Researcher: The target is an ABM domain-containing protein from Mycobacteriales.

Target sequence: MAAIVWLTGVARQWTATGRPPHAHAAGKALPREEGSMFLQVFQGKVADEDGLRRCMDRWSEELRPGADGYLGSTCGLSDDGTFLCMVRFESEDAARRNSSRPEQGEWWAECERCFEGPVTFMDCPDVTMWLDGGSDDAGFVQVLEGHTTDAHRMRELLTQNGSRLHEVRPEIIGGTFGTYGEDGYIEAVYFRSEAEAREHEKMEVPDDLRELMQEEERIMGKVTYYDLHNPMMISAGTSGMGESR

Starting minibinder: MLTREEKRKIFKEIKREHPLFDEEAYKEFLDAGLTAEDIFELMKKNGIYSPNKKSYVERYKKLR

Predicted structure:
């Protein structure tokens, strides 16, 4: 997973000129312990970008203070007009309590009007963070979505190799990996800056990371990339104090 | 008539190519013989949902 961000700037992108072969093996979803971090992802095509930004600002100002267990959001608009938002909660119960608030429902009804088509949600009850999960100070975020034949192995590769990736590409400052359904995955990779990310993705891949990349390619399936060039971060704020800055 | 397993396979293939369930996805689902009800059931089973089911169904109908 993490090493494959190396290839996004190389002219080796596969174009879908035909359907990929049918999957030969069902992916595995790894069970997770109760109370682990929960990631909620939503995405849709944007019709009114300025309206959507106003909705997200209002959520941060008015609804965030009542969102107990909220850990923050990473959101942005990709090149194809998709808005993607990754919302972190300390637990699934925290996410469900937020969703049950009447004011959350009212806010969503207004926010949804900013999209031109349906908005889809993916719930990720199993979340793995590497290099502390990334940073709200990131200047660029790349989101990878796909289906895996081995989510457990993907988590191992990320946690075992994150420090090495940072050594070679110091603009990679962490990531958050979630799985949804039977074999779906979504990962955000946080970069200090896009300019550094684009310069360094052109470098020759070190031999040890090349082996990692080959294994990732074998289990990741087709990857959809969303480049968040101007990511919008919403922090959890100061717990219990009520002070907003 | 598609079996339950055939519907699941088609859903995953089309979802991989069209993760936003865009107009091309709706056309491919229609061509493959899946109904809106099939798609909603498969979305739910795969941890994917839309909070505005009515808006989704209306868009699907426009592709007939």
């Amino acid at each position: 997973m993490a090493a494959i961000v190396w290839l996004t700037g190389v002219a080796r992108q596969w174009t879908a000129t035909g359907r990929p072969p049918h999957a030969h093996a069902a992916g595995k979803a790894l069970p997770r312990e109760e109370g682990s971090m929960f990631l909620q992802v939503f995405q849709g095509k944007v019709a009114d970008e300025d309206g959507l930004r106003r909705c997200m600002d209002r959520w941060s100002e008015e609804l965030r203070p009542g969102a107990d267990g909220y850990l923050g959001s990473t959101c942005g608009l990709s090149d194809d007009g998709t808005f993607l938002c990754m919302v972190r909660f300390e637990s699934e119960d925290a996410a469900r309590r937020n969703s049950s608030r009447p004011e959350q429902g009212e806010w969503w009804a207004e926010c949804e009007r900013c999209f031109e088509g349906p908005v889809t949600f993916m719930d990720c009850p199993d979340v793995t963070m590497w290099l502390d999960g990334g940073s709200d100070d990131a200047g660029f975020v790349q989101v990878l979505e796909g289906h895996t034949t081995d989510a457990h192995r993907m988590r191992e590769l990320l946690t075992q190799n994150g420090s090495r990736l940072h050594e070679v590409r110091p603009e990679i400052i962490g990531g958050t990996f979630g799985t949804y359904g039977e074999d779906g995955y979504i990962e955000a990779v946080y970069f200090r800056s896009e300019a550094e990310a684009r310069e360094h993705e052109k470098m020759e891949v070190p031999d040890d990371l090349r082996e990692l990349m080959q294994e990732e390619e074998r289990i990741m399936g087709k990857v959809t990339y969303y480049d968040l060039h101007n990511p919008m971060m919403i922090s959890a704020g100061t717990s219990g104090m009520g002070e907003s800055r | 008539m598609l079996t339950r397993e055939e519907k699941r396979k088609i859903f995953k293939e089309i979802k991989r190519e069209h993760p936003l369930f865009d107009e091309e996805a709706y056309k491919e689902f229609l061509d493959a013989g899946l109904t809106a009800e099939d798609i909603f059931e498969l979305m739910k089973k795969n941890g994917i949902y839309s909070p505005n089911k009515k808006s989704y169904v209306e868009r699907y109908k426009k592709l007939r």

Modeller: All structures and outcomes here come from computed predictions, with no binding measured.

Researcher: In the first round, do the binder replacements K15R and I48Y make a better binder?

Modeller: No, a worse one is predicted. K15 lay against target H147 and hydrogen-bonded to Y180, while I48 rested on target M122 and Y180. The larger side chains may crowd this patch, but the variant cannot be placed reliably. The starting design remains the baseline.

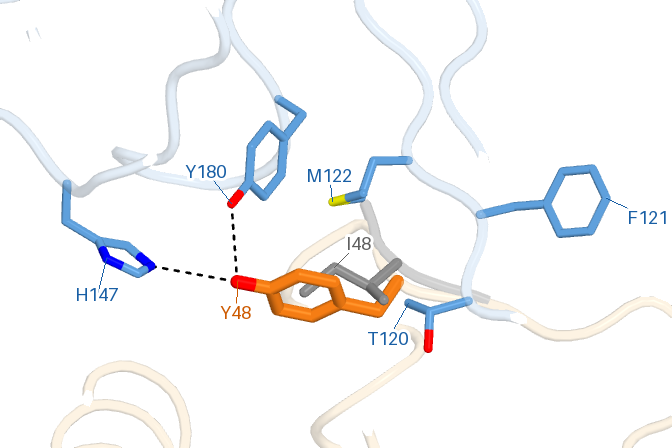
I48Y near target M122 and Y180, with the old side chain gray, the new one orange and target residues blue. Here and below, any dashes link polar atoms that lie close in one sampled model; the description keeps to bonds found in a majority of the models.

Researcher: Is binding lower or higher after E17R, N52S and R59E?

Modeller: Lower, by prediction, so they are dropped. E17 formed a salt bridge with target K222, N52 hydrogen-bonded to target E112, and R59 touched target P118. Two charge reversals and a shortened side chain could each hurt, and no dependable complex emerges.

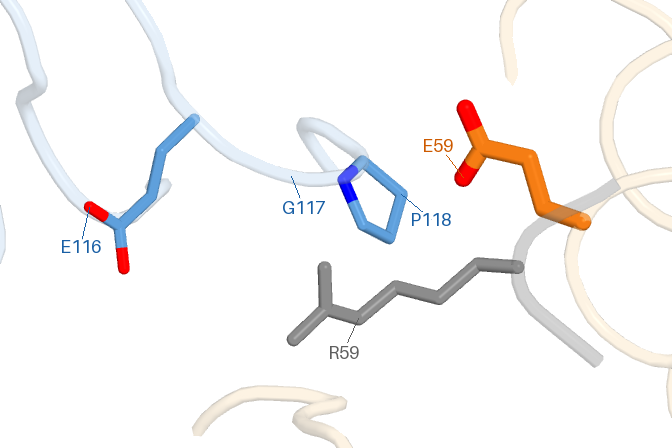
R59E near target E116 and P118, with the variant overlaid on the earlier pose.

Researcher: True or false: the K12L, L20Y, Y26W variant binds less tightly than the baseline.

Modeller: True in the model, and its position is uncertain. Leucine cannot keep K12's salt bridges to target E182 and D183. Tyrosine adds bulk where L20 met target Q43 and T82, while Y26 had no consistent contact. The baseline stands.

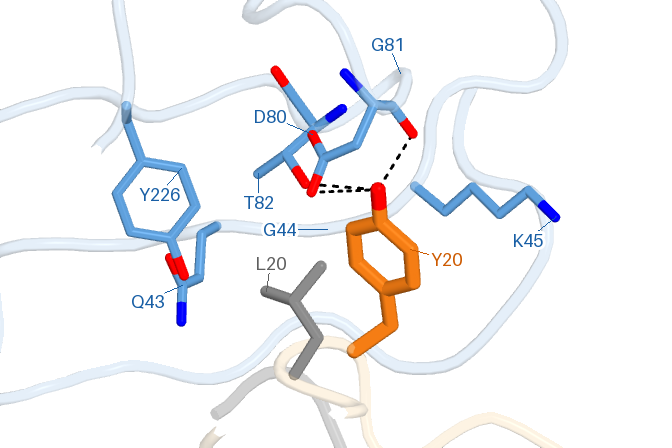
L20Y near target Q43, K45 and T82.

Researcher: What would you expect from N46D with S50V?

Modeller: Expect stronger binding, probably, and this becomes the baseline. The contacts don't explain it. N46 grazed target Y180 and G181, whereas D46 sits near the like charge of target D183. V50 gives up serine's hydrogen bond to the target V119 backbone for only a faint touch.

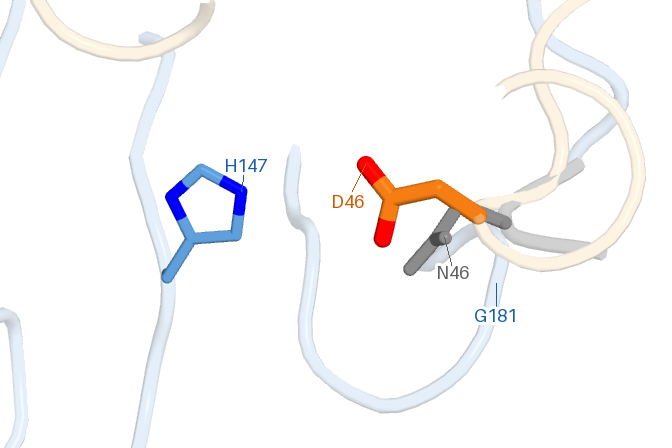
N46D near target H147 and G181.

Researcher: Does L20G reduce affinity?

Modeller: No, predicted affinity rises greatly, so G20 is carried forward. Leucine lay against target Q43, K45 and T82, while glycine makes a backbone hydrogen bond to target T224. Binder P19 gains packing on target E145 and G146, and binder R16 gains a salt bridge to target D183. Removing the side chain probably lets the loop settle differently.

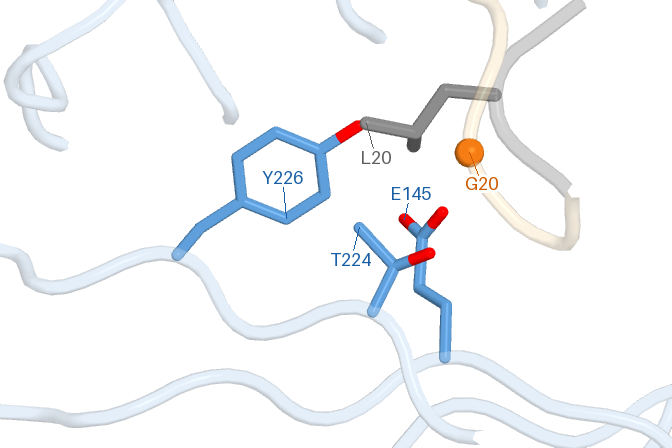
L20G near target E145, T224 and Y226, with the old binder overlaid on the new pose.

Researcher: Do K15L and R59P improve the binder?

Modeller: No, it is predicted to be far worse, and the baseline holds. L15 still meets target H147, but P59 loses arginine's salt bridge to target E116 and its packing on P118. Proline may also disturb the binder's fourth helix, though the two effects cannot be separated.

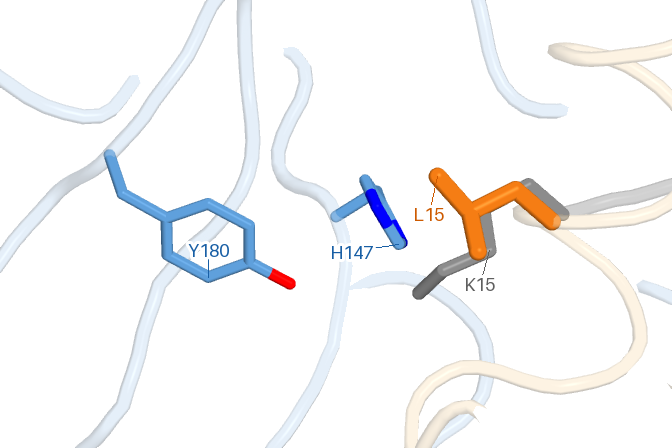
K15L near target H147 and Y180.

Researcher: Does binding fall or rise with F21L and V50N?

Modeller: It falls sharply in the prediction, so neither stays. F21 only brushed target M122, and V50 the target's P118 to T120 stretch. Such light contacts don't explain why the model can no longer place the binder confidently.

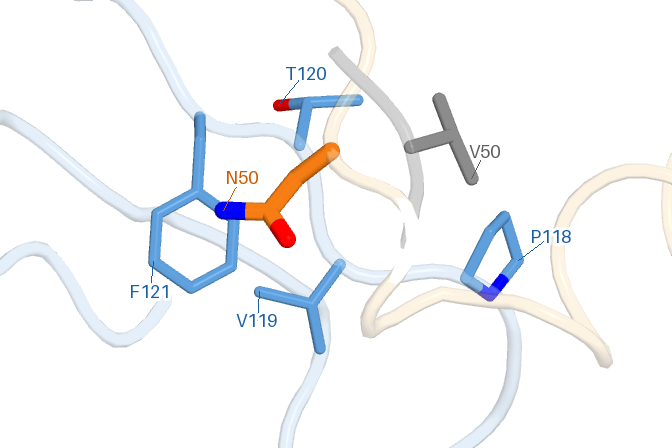
V50N near target P118, V119 and T120, with the variant overlaid on the earlier pose.

Researcher: True or false: F21Y alone binds less tightly than the baseline.

Modeller: True, as modelled, so F21 stays. Where phenylalanine skimmed target M122, tyrosine lies against target Q43, G44, K45, P118 and T120. It also hydrogen-bonds to the target P118 backbone and, through its own backbone, to target Y226. These richer contacts leave the decline unexplained.

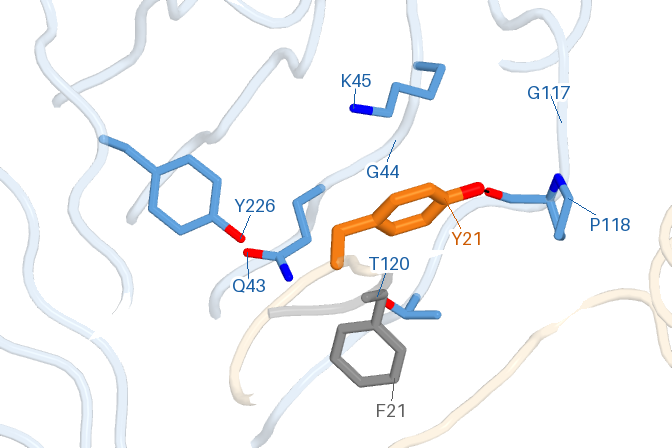
F21Y among target Q43, K45, P118 and Y226.

Researcher: What should I expect from R59E by itself?

Modeller: Expect much weaker binding, with no trustworthy pose, so the baseline is unchanged. Arginine paired with target E116 and rested on P118. Glutamate would put a negative charge beside that acidic residue, making repulsion a likely cause.

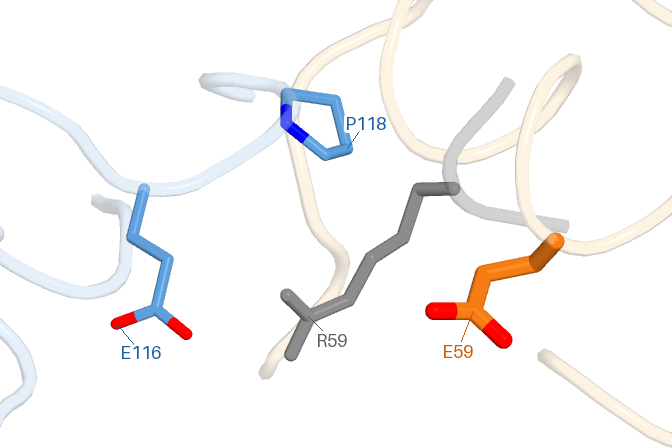
R59E near target E116 and P118, with the variant overlaid on the earlier pose.

Researcher: Do Y49R and R59M lower affinity?

Modeller: No, computed affinity increases, and both join the baseline. R49 keeps tyrosine's backbone hydrogen bond with target F121, adds packing there and forms a salt bridge with target D123. M59 loses the bridge to target E116 but still covers P118, and binder N52 regains its hydrogen bond to target E112. Either replacement could be responsible, but position 59 apparently can do without a positive charge.

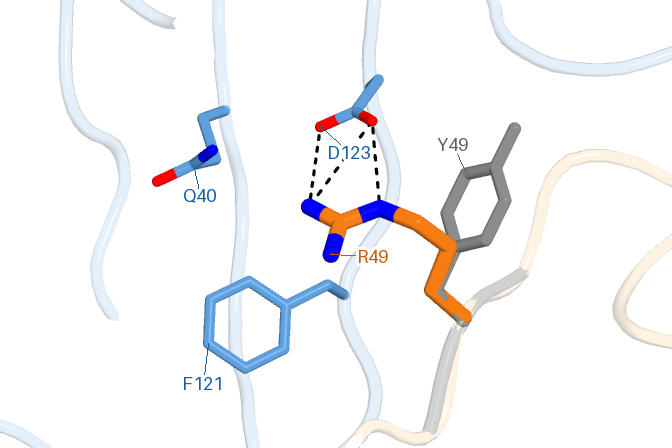
Y49R near target Q40, F121 and D123.

Researcher: Do F21M and D46N make a better binder?

Modeller: No, a far worse one by prediction, with no reliable placement, so both are discarded. In this baseline, F21 nestles against target Q43, T120 and M122. D46 hydrogen-bonds to the target E182 backbone despite the nearby acidic side chains. Losing the ring or that bond might outweigh any relief from repulsion.

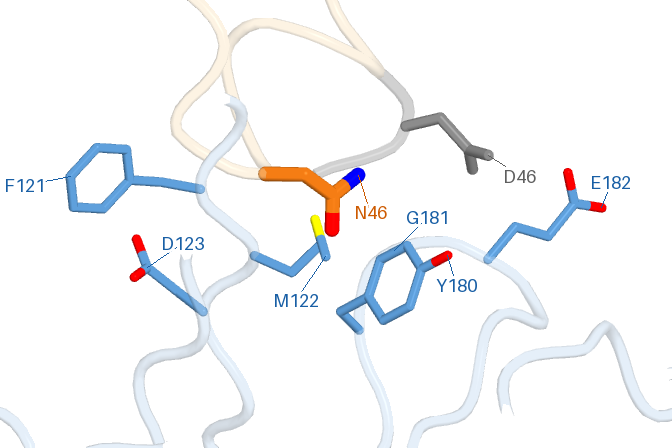
D46N near target Y180, G181 and E182, with the variant overlaid on the earlier pose.

Researcher: Is binding lower or higher with P19Q and R49Y?

Modeller: Predicted binding is much lower, so the baseline stays. Proline sat on target E145, G146 and V223, whereas glutamine reaches target D80, T224 and Y226. Y49 swaps the salt bridge with target D123 for hydrogen bonds to it and Q40. Binder G20 and D46 lose their hydrogen bonds to the target, suggesting a wider shift.

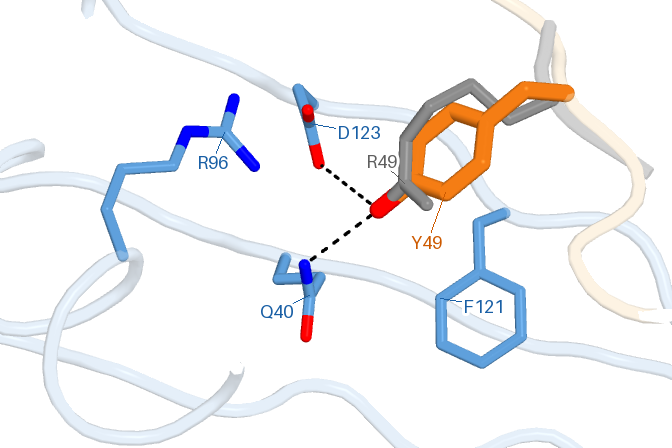
R49Y near target Q40, F121 and D123.

Researcher: True or false: the F21Y, D22M, K62R variant binds less tightly than the baseline.

Modeller: False; it is predicted to bind more tightly and becomes the baseline. Y21 trades phenylalanine's contacts with target T120 and M122 for G44 and K45, keeps Q43, and hydrogen-bonds to target P118 and Y226. Positions 22 and 62 had no lasting contacts. Now M22 lays its nonpolar chain on target P118 and T120, and R62 just reaches target E116. Binder S55 also meets target P118. F21Y alone fared worse on an earlier baseline, so its value may depend on the surrounding residues.

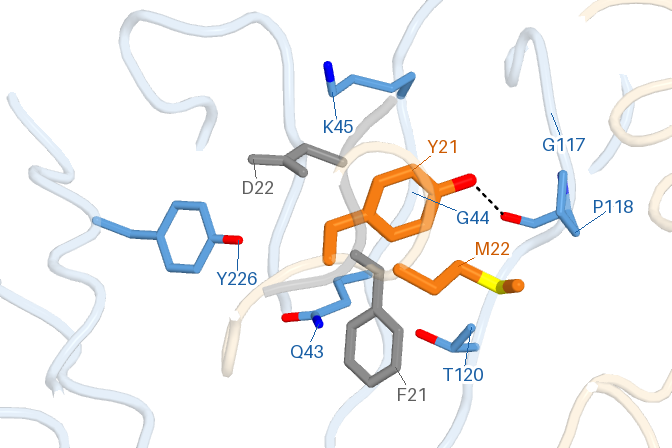
F21Y and D22M near target Q43, P118, T120 and Y226.

Researcher: What would you expect from P19A?

Modeller: Expect far weaker binding, so proline stays. Its ring fitted against target E145, G146 and K222 to T224, a surface alanine hardly reaches. Binder Y21 also loses its contact with target Q43 and its hydrogen bond to P118. Proline probably both fills this spot and stiffens the loop, which would fit the P19Q result too.

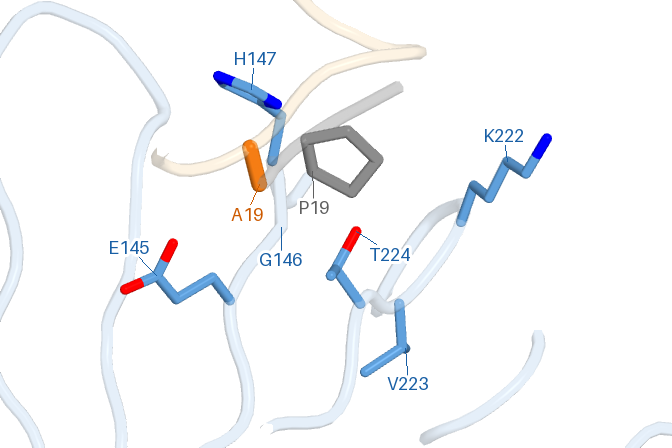
P19A near target E145, G146 and T224.

Researcher: Does Y21N reduce affinity?

Modeller: Yes, modelled affinity decreases, and Y21 is kept. Asparagine holds none of tyrosine's packing or hydrogen bonds, and binder P19 slips off target E145 and G146. New polar contacts elsewhere, including binder K12 with target E182, apparently don't compensate.

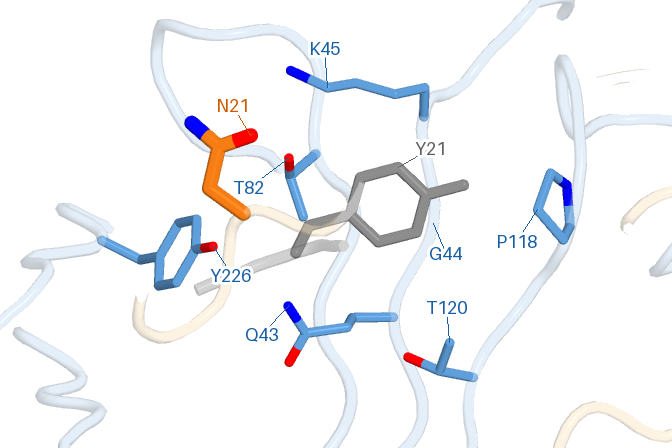
Y21N near target Q43, K45, P118 and Y226.

Researcher: Does M59A make a better binder?

Modeller: No, the prediction is worse, so M59 stays. Alanine still touches target P118, while binder Y56 takes over from S55 in contacting that proline. Methionine's longer chain may simply cover it better.

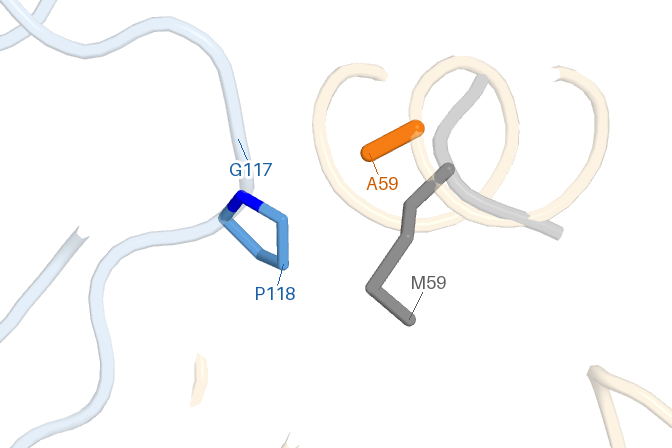
M59A near target G117 and P118.

Researcher: Which design is best overall?

Modeller: The one from round thirteen, carrying L20G, F21Y, D22M, N46D, Y49R, S50V, R59M and K62R. It is predicted to bind far better than the start, with a confidently modelled interface.

Final sequence: MLTREEKRKIFKEIKREHPGYMEEAYKEFLDAGLTAEDIFELMKKDGIRVPNKKSYVEMYKRLR

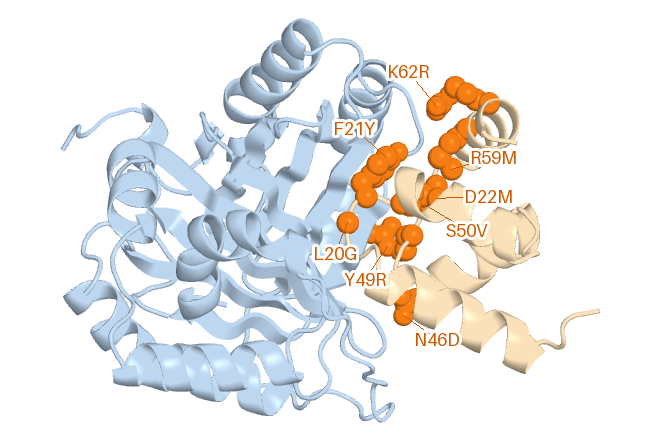
The final complex, with the target pale blue, the binder pale orange and side chains that differ from the start as orange spheres.

Researcher: What does this target want from a binder?

Modeller: The predictions favor a loop with proline at binder 19 against target E145, G146 and K222 to T224, followed by glycine at 20. An aromatic ring suits 21, with tyrosine near target Q43 to K45 in the best design, though it did not help when introduced alone.

Around target P118, they favor long nonpolar side chains, with methionine at binder 59 and, less certainly, 22. Binder 49 pairs its backbone with target F121, and arginine there complements D123. Binder K12 and R16 supply positive charge for target D183, K15 rests on target H147, I48 covers target M122 and Y180, and N52 bonds to target E112. None of those six was tested alone, nor were D46, V50 and R62.

The predictions argue against bulk at binder 20, alanine at 19, asparagine at 21, and alanine or especially glutamate at 59. Proline at 59 is also suspect, though it was tried only in a pair.